The target is a FeoA-like domain-containing ferrous iron transporter protein from Bacillota, modelled with this sequence: MTEQSVTELKTGEKAKVVAIHGHSAASMRKFIVFGLLPGREIEVLQTFPVYVLKIDNTQLALDYEAAFGITVARWQSTQKNKTGL

The starting design is a minibinder of 67 residues: SNKEKKKRILRQLIEIAKENGLDEMASFAAQVLSDVEQEPEDEPAFSLEDIAELASLVLKLVKKQEQ

Predicted starting complex, target first:
């Protein structure tokens, strides 16, 4: 299982929220309102100048520090290894 | 008071999440409870409506697991 900060994802990548840590009450209120909670699927729409995450039909903008505290796991897709096959 | 109501609801949500194997959701709810416990009386960190919305989301997630 590969868990990482959502800030390590690139634009267009999808992941499942695993954990949310180290956030202010104001940030946690936004997460509740936008449904950014453990168990939800998200997509990274933008990484600069701020992170924009898509949750269902909503979008939430986060600065880097807020995004860093969100741990996600990507689906275990088939890795394209450098096999000579 | 609203603060005590929020605390009661959050404790129930933590237990529900734990009973249903949603450990990370329980951890999130525990973080919210901690902030409610420490909130200034004149500046609530969360409204009752915020807590009710969290409750709705937790229960929806629990129901989705049962399907």
């Amino acid at each position: 299982m590969t868990e990482q900060s959502v800030t390590e994802l690139k634009t267009g990548e999808k992941a499942k929220v695993v954990a949310i840590h180290g956030h202010s009450a104001a940030s946690m209120r936004k997460f509740i309102v936008f449904g950014l909670l453990p168990g939800r699927e998200i997509e990274v729409l933008q990484t600069f100048p701020v992170y924009v995450l898509k949750i269902d039909n909503t979008q939430l903008a986060l600065d880097y520090e807020a995004a860093f505290g969100i741990t996600v796991a990507r689906w275990q897709s088939t890795q394209k290894n450098k096999t000579g096959l | 008071s609203n603060k005590e109501k929020k605390k009661r609801i959050l404790r129930q949500l933590i237990e529900i999440a734990k009973e249903n194997g949603l450990d990370e959701m329980a951890s999130f709810a525990a973080q919210v409870l901690s902030d409610v416990e420490q909130e200034p009386e004149d500046e609530p960190a969360f409204s009752l409506e915020d807590i009710a919305e969290l409750a709705s989301l937790v229960l929806k997630l629990v129901k989705k697991q049962e399907q």

The site combines a target helix bearing A25, M28, R29 and I32 with strand residues V18 and I20 and loop residues L37 and P38. The binder meets this largely nonpolar surface with its second and third helices and the loop between them. All structures and binding effects described here are predicted by computation, and none has been measured in a laboratory. Each edit is made on the best design so far, called the incumbent.

## Trial 1: Q31M

In the binder's second helix, Q31 forms a hydrogen bond to the backbone of target I20. Carrying Q31M, the binder is predicted to attach with about equal firmness. Methionine gives up the hydrogen bond and rests against target M28, so the nonpolar contact may offset the lost polar one. The incumbent keeps Q31.

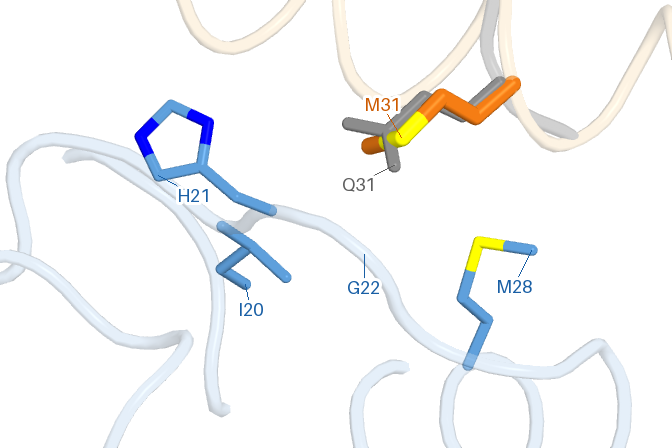
Q31M is shown with the old side chain in gray, the new one in orange, and target I20, H21, G22 and M28 in blue. Dashes in these pictures mark polar contacts in a single prediction; the text follows the consensus of the predictions, so the two can differ.

## Trial 2: F28P

Binder F28, also in the second helix, nestles among target I20, M28, I32, L37 and P38. In predicted binding, the F28P variant greatly underperforms the incumbent. No reliable bound arrangement emerges, and F28 stays. Proline removes the aromatic ring and cannot donate a helical backbone hydrogen bond, so both packing and helix geometry probably suffer.

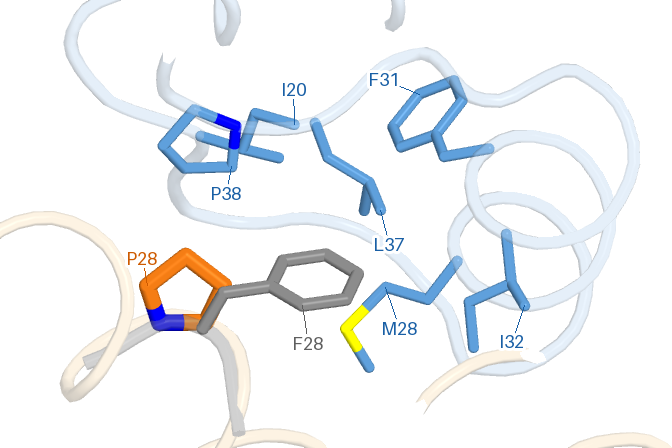
F28P is overlaid on the incumbent's pose beside target I20, M28, F31, I32, L37 and P38.

## Trial 3: F46Y

From the binder's loop, F46 touches target A25, M28, R29 and I32. With F46Y installed, the design is expected to prove a roughly equivalent binder. Tyrosine keeps these contacts except the one with I32, suggesting that the shared ring does most of the work. The edit is not carried forward.

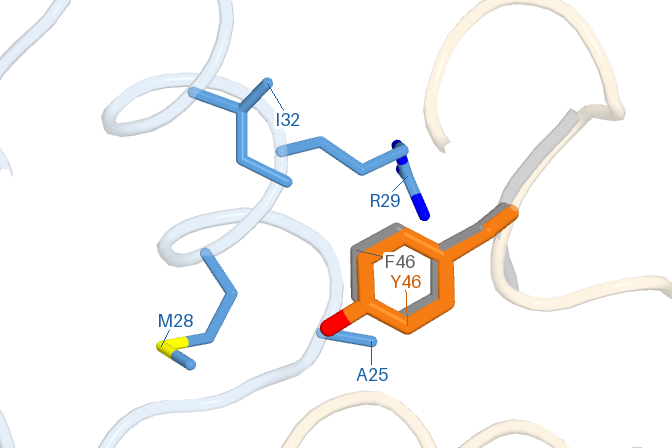
F46Y is shown with target A25, M28, R29 and I32.

## Trial 4: F28T

Threonine replaces binder F28, whose ring spans the nonpolar patch from target I20 to P38. Carrying F28T, the binder is predicted to attach far less firmly. Its position on the target becomes uncertain, and the edit is dropped. A small, polar, beta-branched residue probably covers too little of the patch, and it is also a poor helix former.

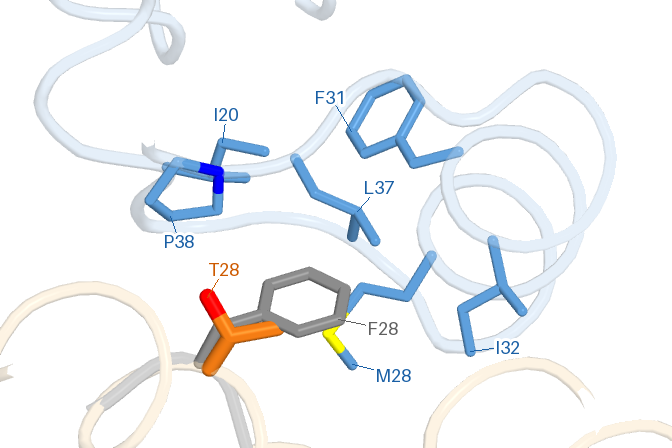
F28T is superimposed on the incumbent's pose with target I20, M28, F31, I32, L37 and P38.

## Trial 5: E24F

Binder E24 lies in the second helix, against target V18 and P38. The E24F variant's computed binding underperforms that of the incumbent. Phenylalanine touches the same residues, so the contacts do not explain the decline. E24 is retained.

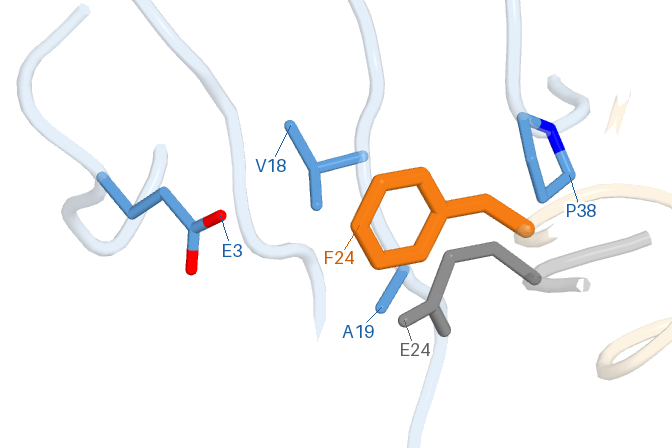
E24F appears beside target E3, V18, A19 and P38.

## Trial 6: F46W

This edit enlarges the ring of binder F46, which leans on A25, M28, R29 and I32 of the target helix. With F46W installed, the design is predicted to be a far inferior binder. The modelling yields no dependable complex, and F46 remains. Since tyrosine is tolerated here, the likely difficulty is the width of tryptophan's fused rings.

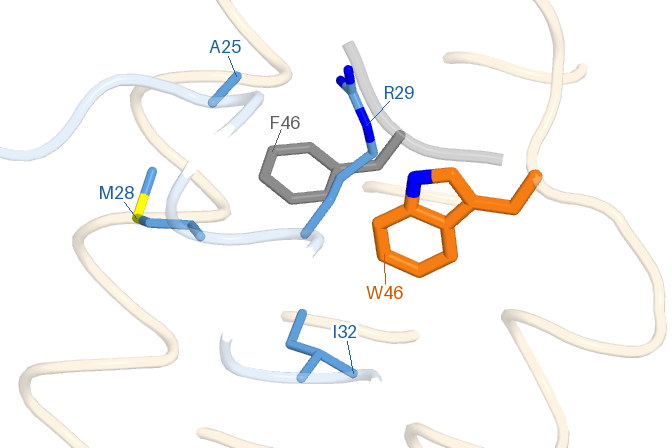
F46W is laid over the incumbent's pose near target A25, M28, R29 and I32.

## Trial 7: A45V

Binder A45, in the loop, uses its backbone to form a hydrogen bond with target R29. Carrying A45V, the binder is expected to attach more firmly. The hydrogen bond is no longer seen, but valine presses against target A25 and R29. Its larger side chain plausibly buries surface that alanine cannot reach. This variant becomes the incumbent.

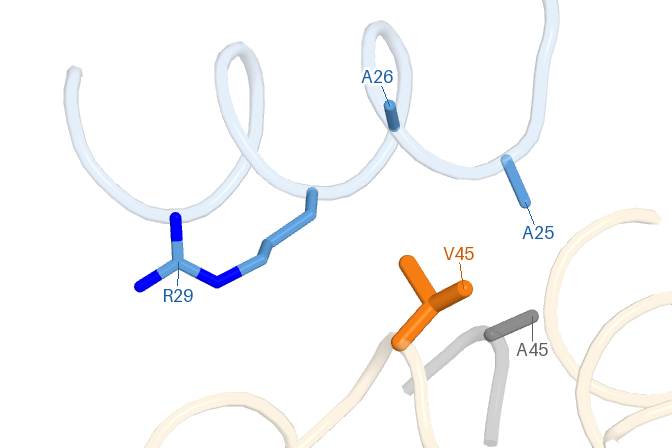
A45V is shown with target A25, A26 and R29.

## Trial 8: M25Y

From the second helix, binder M25 contacts target L37 and P38. The M25Y variant's predicted binding falls far below the incumbent's. The binder cannot be placed with confidence, so any explanation is tentative: a rigid ring may not fit where flexible methionine adapts to the target loop. M25 stays.

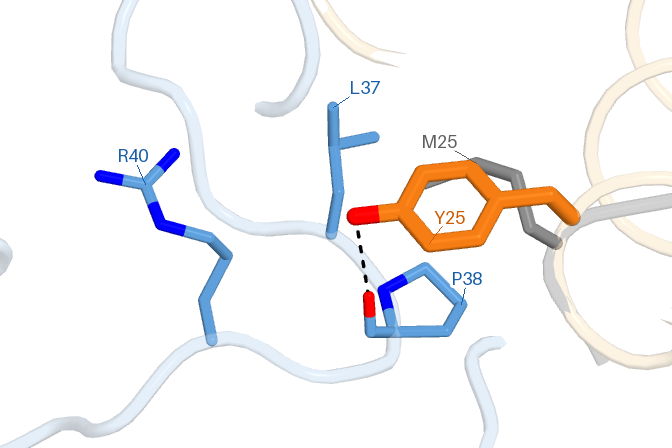
M25Y appears with target L37, P38 and R40.

## Trial 9: F28M

Methionine offers a flexible, nonpolar substitute for binder F28 amid target I20, M28, I32, L37 and P38. With F28M installed, the design is computed to be a much inferior binder. The new side chain reaches all of these except I32, while binder M25 loses contact with target P38. Hydrophobicity alone thus seems insufficient, and the broad, flat shape of the ring probably matters. The incumbent is unchanged.

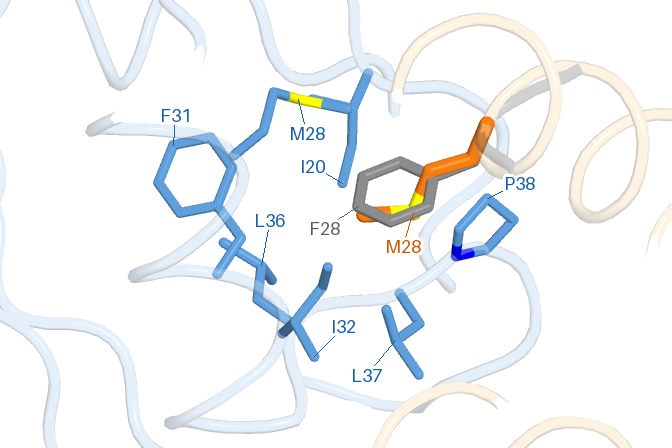
The binder's F28M edit is shown among target I20, M28, F31, I32, L36, L37 and P38.

## Trial 10: F28E

Glutamate now takes the place of binder F28 at the same patch around target I32 and L37. Carrying F28E, the binder is predicted to attach much less firmly. No trustworthy binding geometry results, and F28 is kept. Loss of the ring, common to every edit at this position, is probably compounded by the cost of burying a charge.

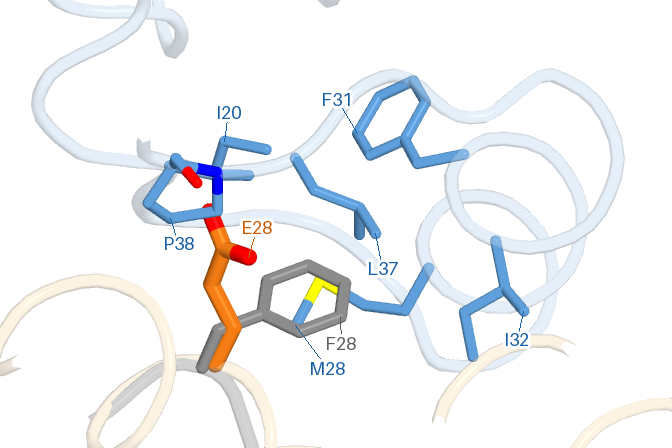
F28E is overlaid on the incumbent's pose among target I20, M28, F31, I32, L37 and P38.

## Trial 11: D50R

In the third helix, binder D50 lies against target R29 and forms a salt bridge with it. In modelled binding, the D50R variant underperforms the incumbent by a wide margin. The complex is too uncertain to show new contacts, but reversing the charge presumably replaces attraction to R29 with repulsion. D50 remains.

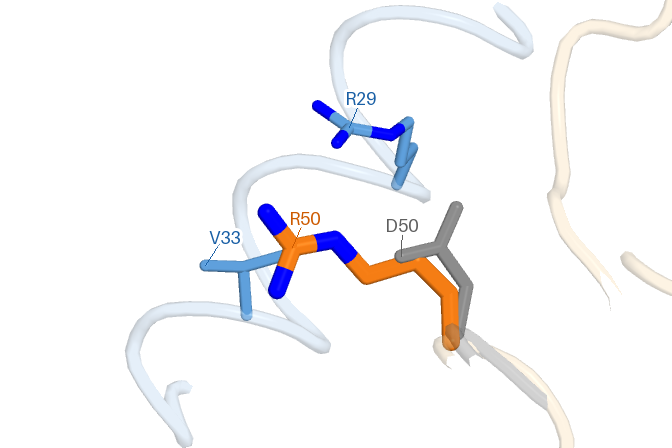
D50R is superimposed on the incumbent's pose beside target R29 and V33.

## Trial 12: D35F

Binder D35, late in the second helix, touches target A25. With D35F installed, the design is predicted to prove a superior binder. Phenylalanine spreads across target S24, A25 and M28, at the start of the target helix. A ring probably covers this partly nonpolar surface better than a short carboxylate that prefers water. D35F joins A45V in the incumbent.

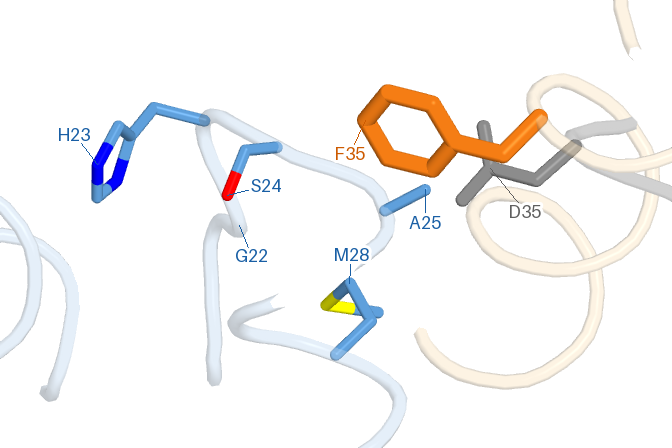
D35F is shown with target G22, H23, S24, A25 and M28.

## Trial 13: L57Y

In the incumbent, L57 of the binder's third helix rests on target L37. Carrying L57Y, the binder is expected to attach more firmly. Tyrosine keeps that contact, reaches target R40, and forms hydrogen bonds to the backbone of target P38 and R40. Elsewhere, binder E24 gains contact with target A19, while binder M25 and F28 lose contact with target L37 and F31, respectively. The likely benefit is a ring that preserves nonpolar packing while delivering a hydroxyl to the target backbone. The edit is carried forward.

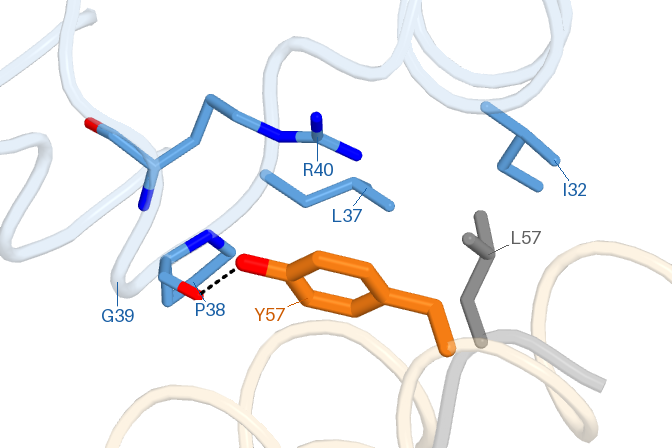
L57Y appears beside target I32, L37, P38, G39 and R40.

## Trial 14: E53K

Binder E53, in the third helix, only grazes target I32 and V33. The E53K variant's predicted binding roughly parallels the incumbent's. Lysine lies more closely against both residues, yet neither this packing nor the reversed charge seems to count for much, perhaps because the position is peripheral. E53 is retained.

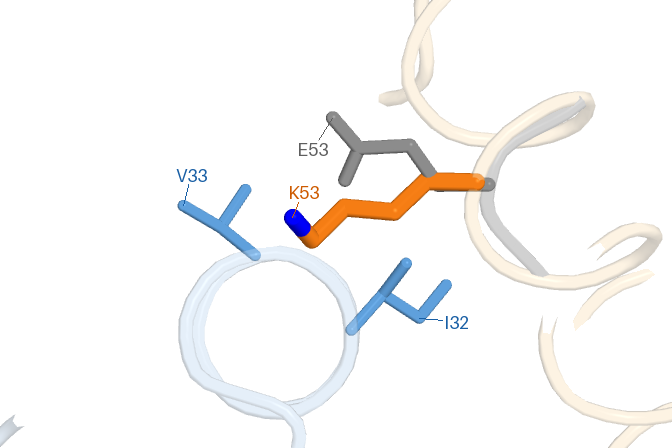
E53K is shown with target I32 and V33.

## Trial 15: V45Y

Binder V45 reaches from the loop to target A25 and R29. With V45Y installed, the design is expected to be about an equivalent binder. Tyrosine touches only A25. That shared contact may be what valine and tyrosine both offer over alanine, with extra bulk bringing no net gain. V45 stays.

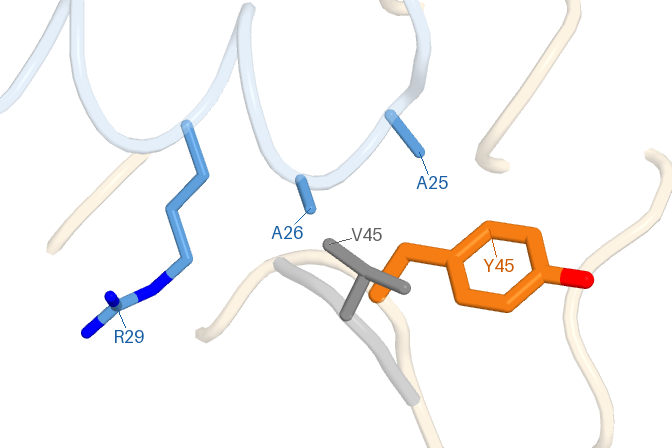
V45Y appears with target A25, A26 and R29.

## Trial 16: F35Y

In the current incumbent, binder F35 lies over target S24 and A25. Carrying F35Y, the binder is predicted to attach with much the same firmness. Tyrosine touches target S24, A25 and M28 and adds a hydrogen bond to the backbone of target H23. That bond may merely repay the cost of taking the hydroxyl out of water. F35 is kept.

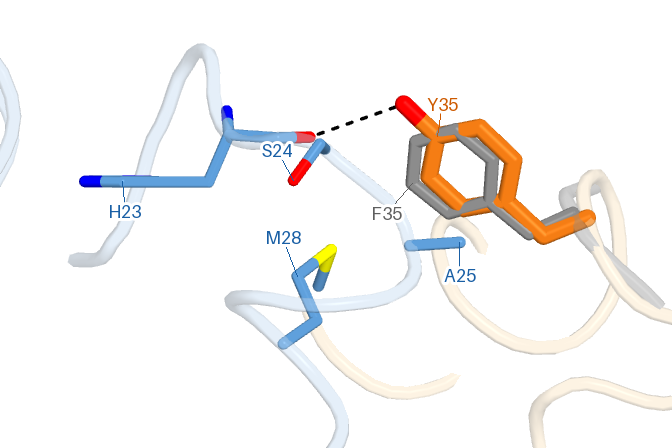
F35Y is shown beside target H23, S24, A25 and M28.

## The resulting design and the target's preferences

The best design overall carries A45V, D35F and L57Y, and its predicted binding is far better than that of the start, with a confidently modelled interface. Its sequence is: SNKEKKKRILRQLIEIAKENGLDEMASFAAQVLSFVEQEPEDEPVFSLEDIAELASYVLKLVKKQEQ

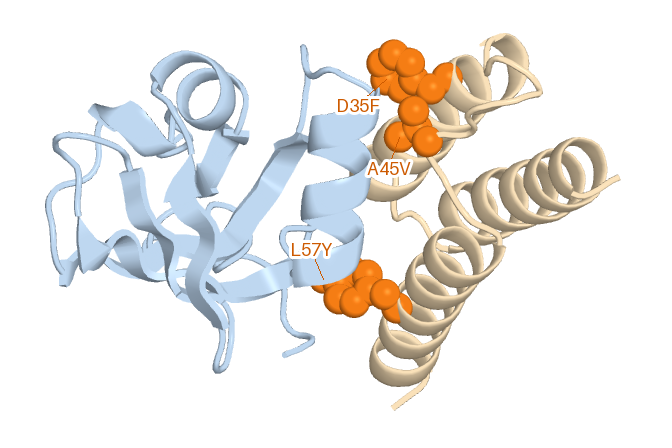
The whole final complex is shown with the target in pale blue, the binder in pale orange, and the side chains changed by D35F, A45V and L57Y as orange spheres.

The predictions favor an aromatic core at binder positions 28 and 46. Position 28 calls for phenylalanine against target I20, M28, I32, L37 and P38, while position 46 accepts phenylalanine or tyrosine against the target helix. Binder M25 and the unvaried L54 add nonpolar contacts nearby, and an acidic residue at position 50 complements target R29.

Around this core, the predictions favor valine or tyrosine at binder position 45, phenylalanine or tyrosine at 35, and tyrosine at 57, where it can bond to the backbone of target P38 and R40. There is some latitude at binder position 31, which takes glutamine or methionine, and at 53, which takes glutamate or lysine.

The binder edits to avoid, on these predictions, are removal of the ring at 28, tryptophan at 46, tyrosine at 25, arginine at 50 and, less severely, phenylalanine at 24. Added aromatic bulk appears to help only where the target offers both room and a matching surface.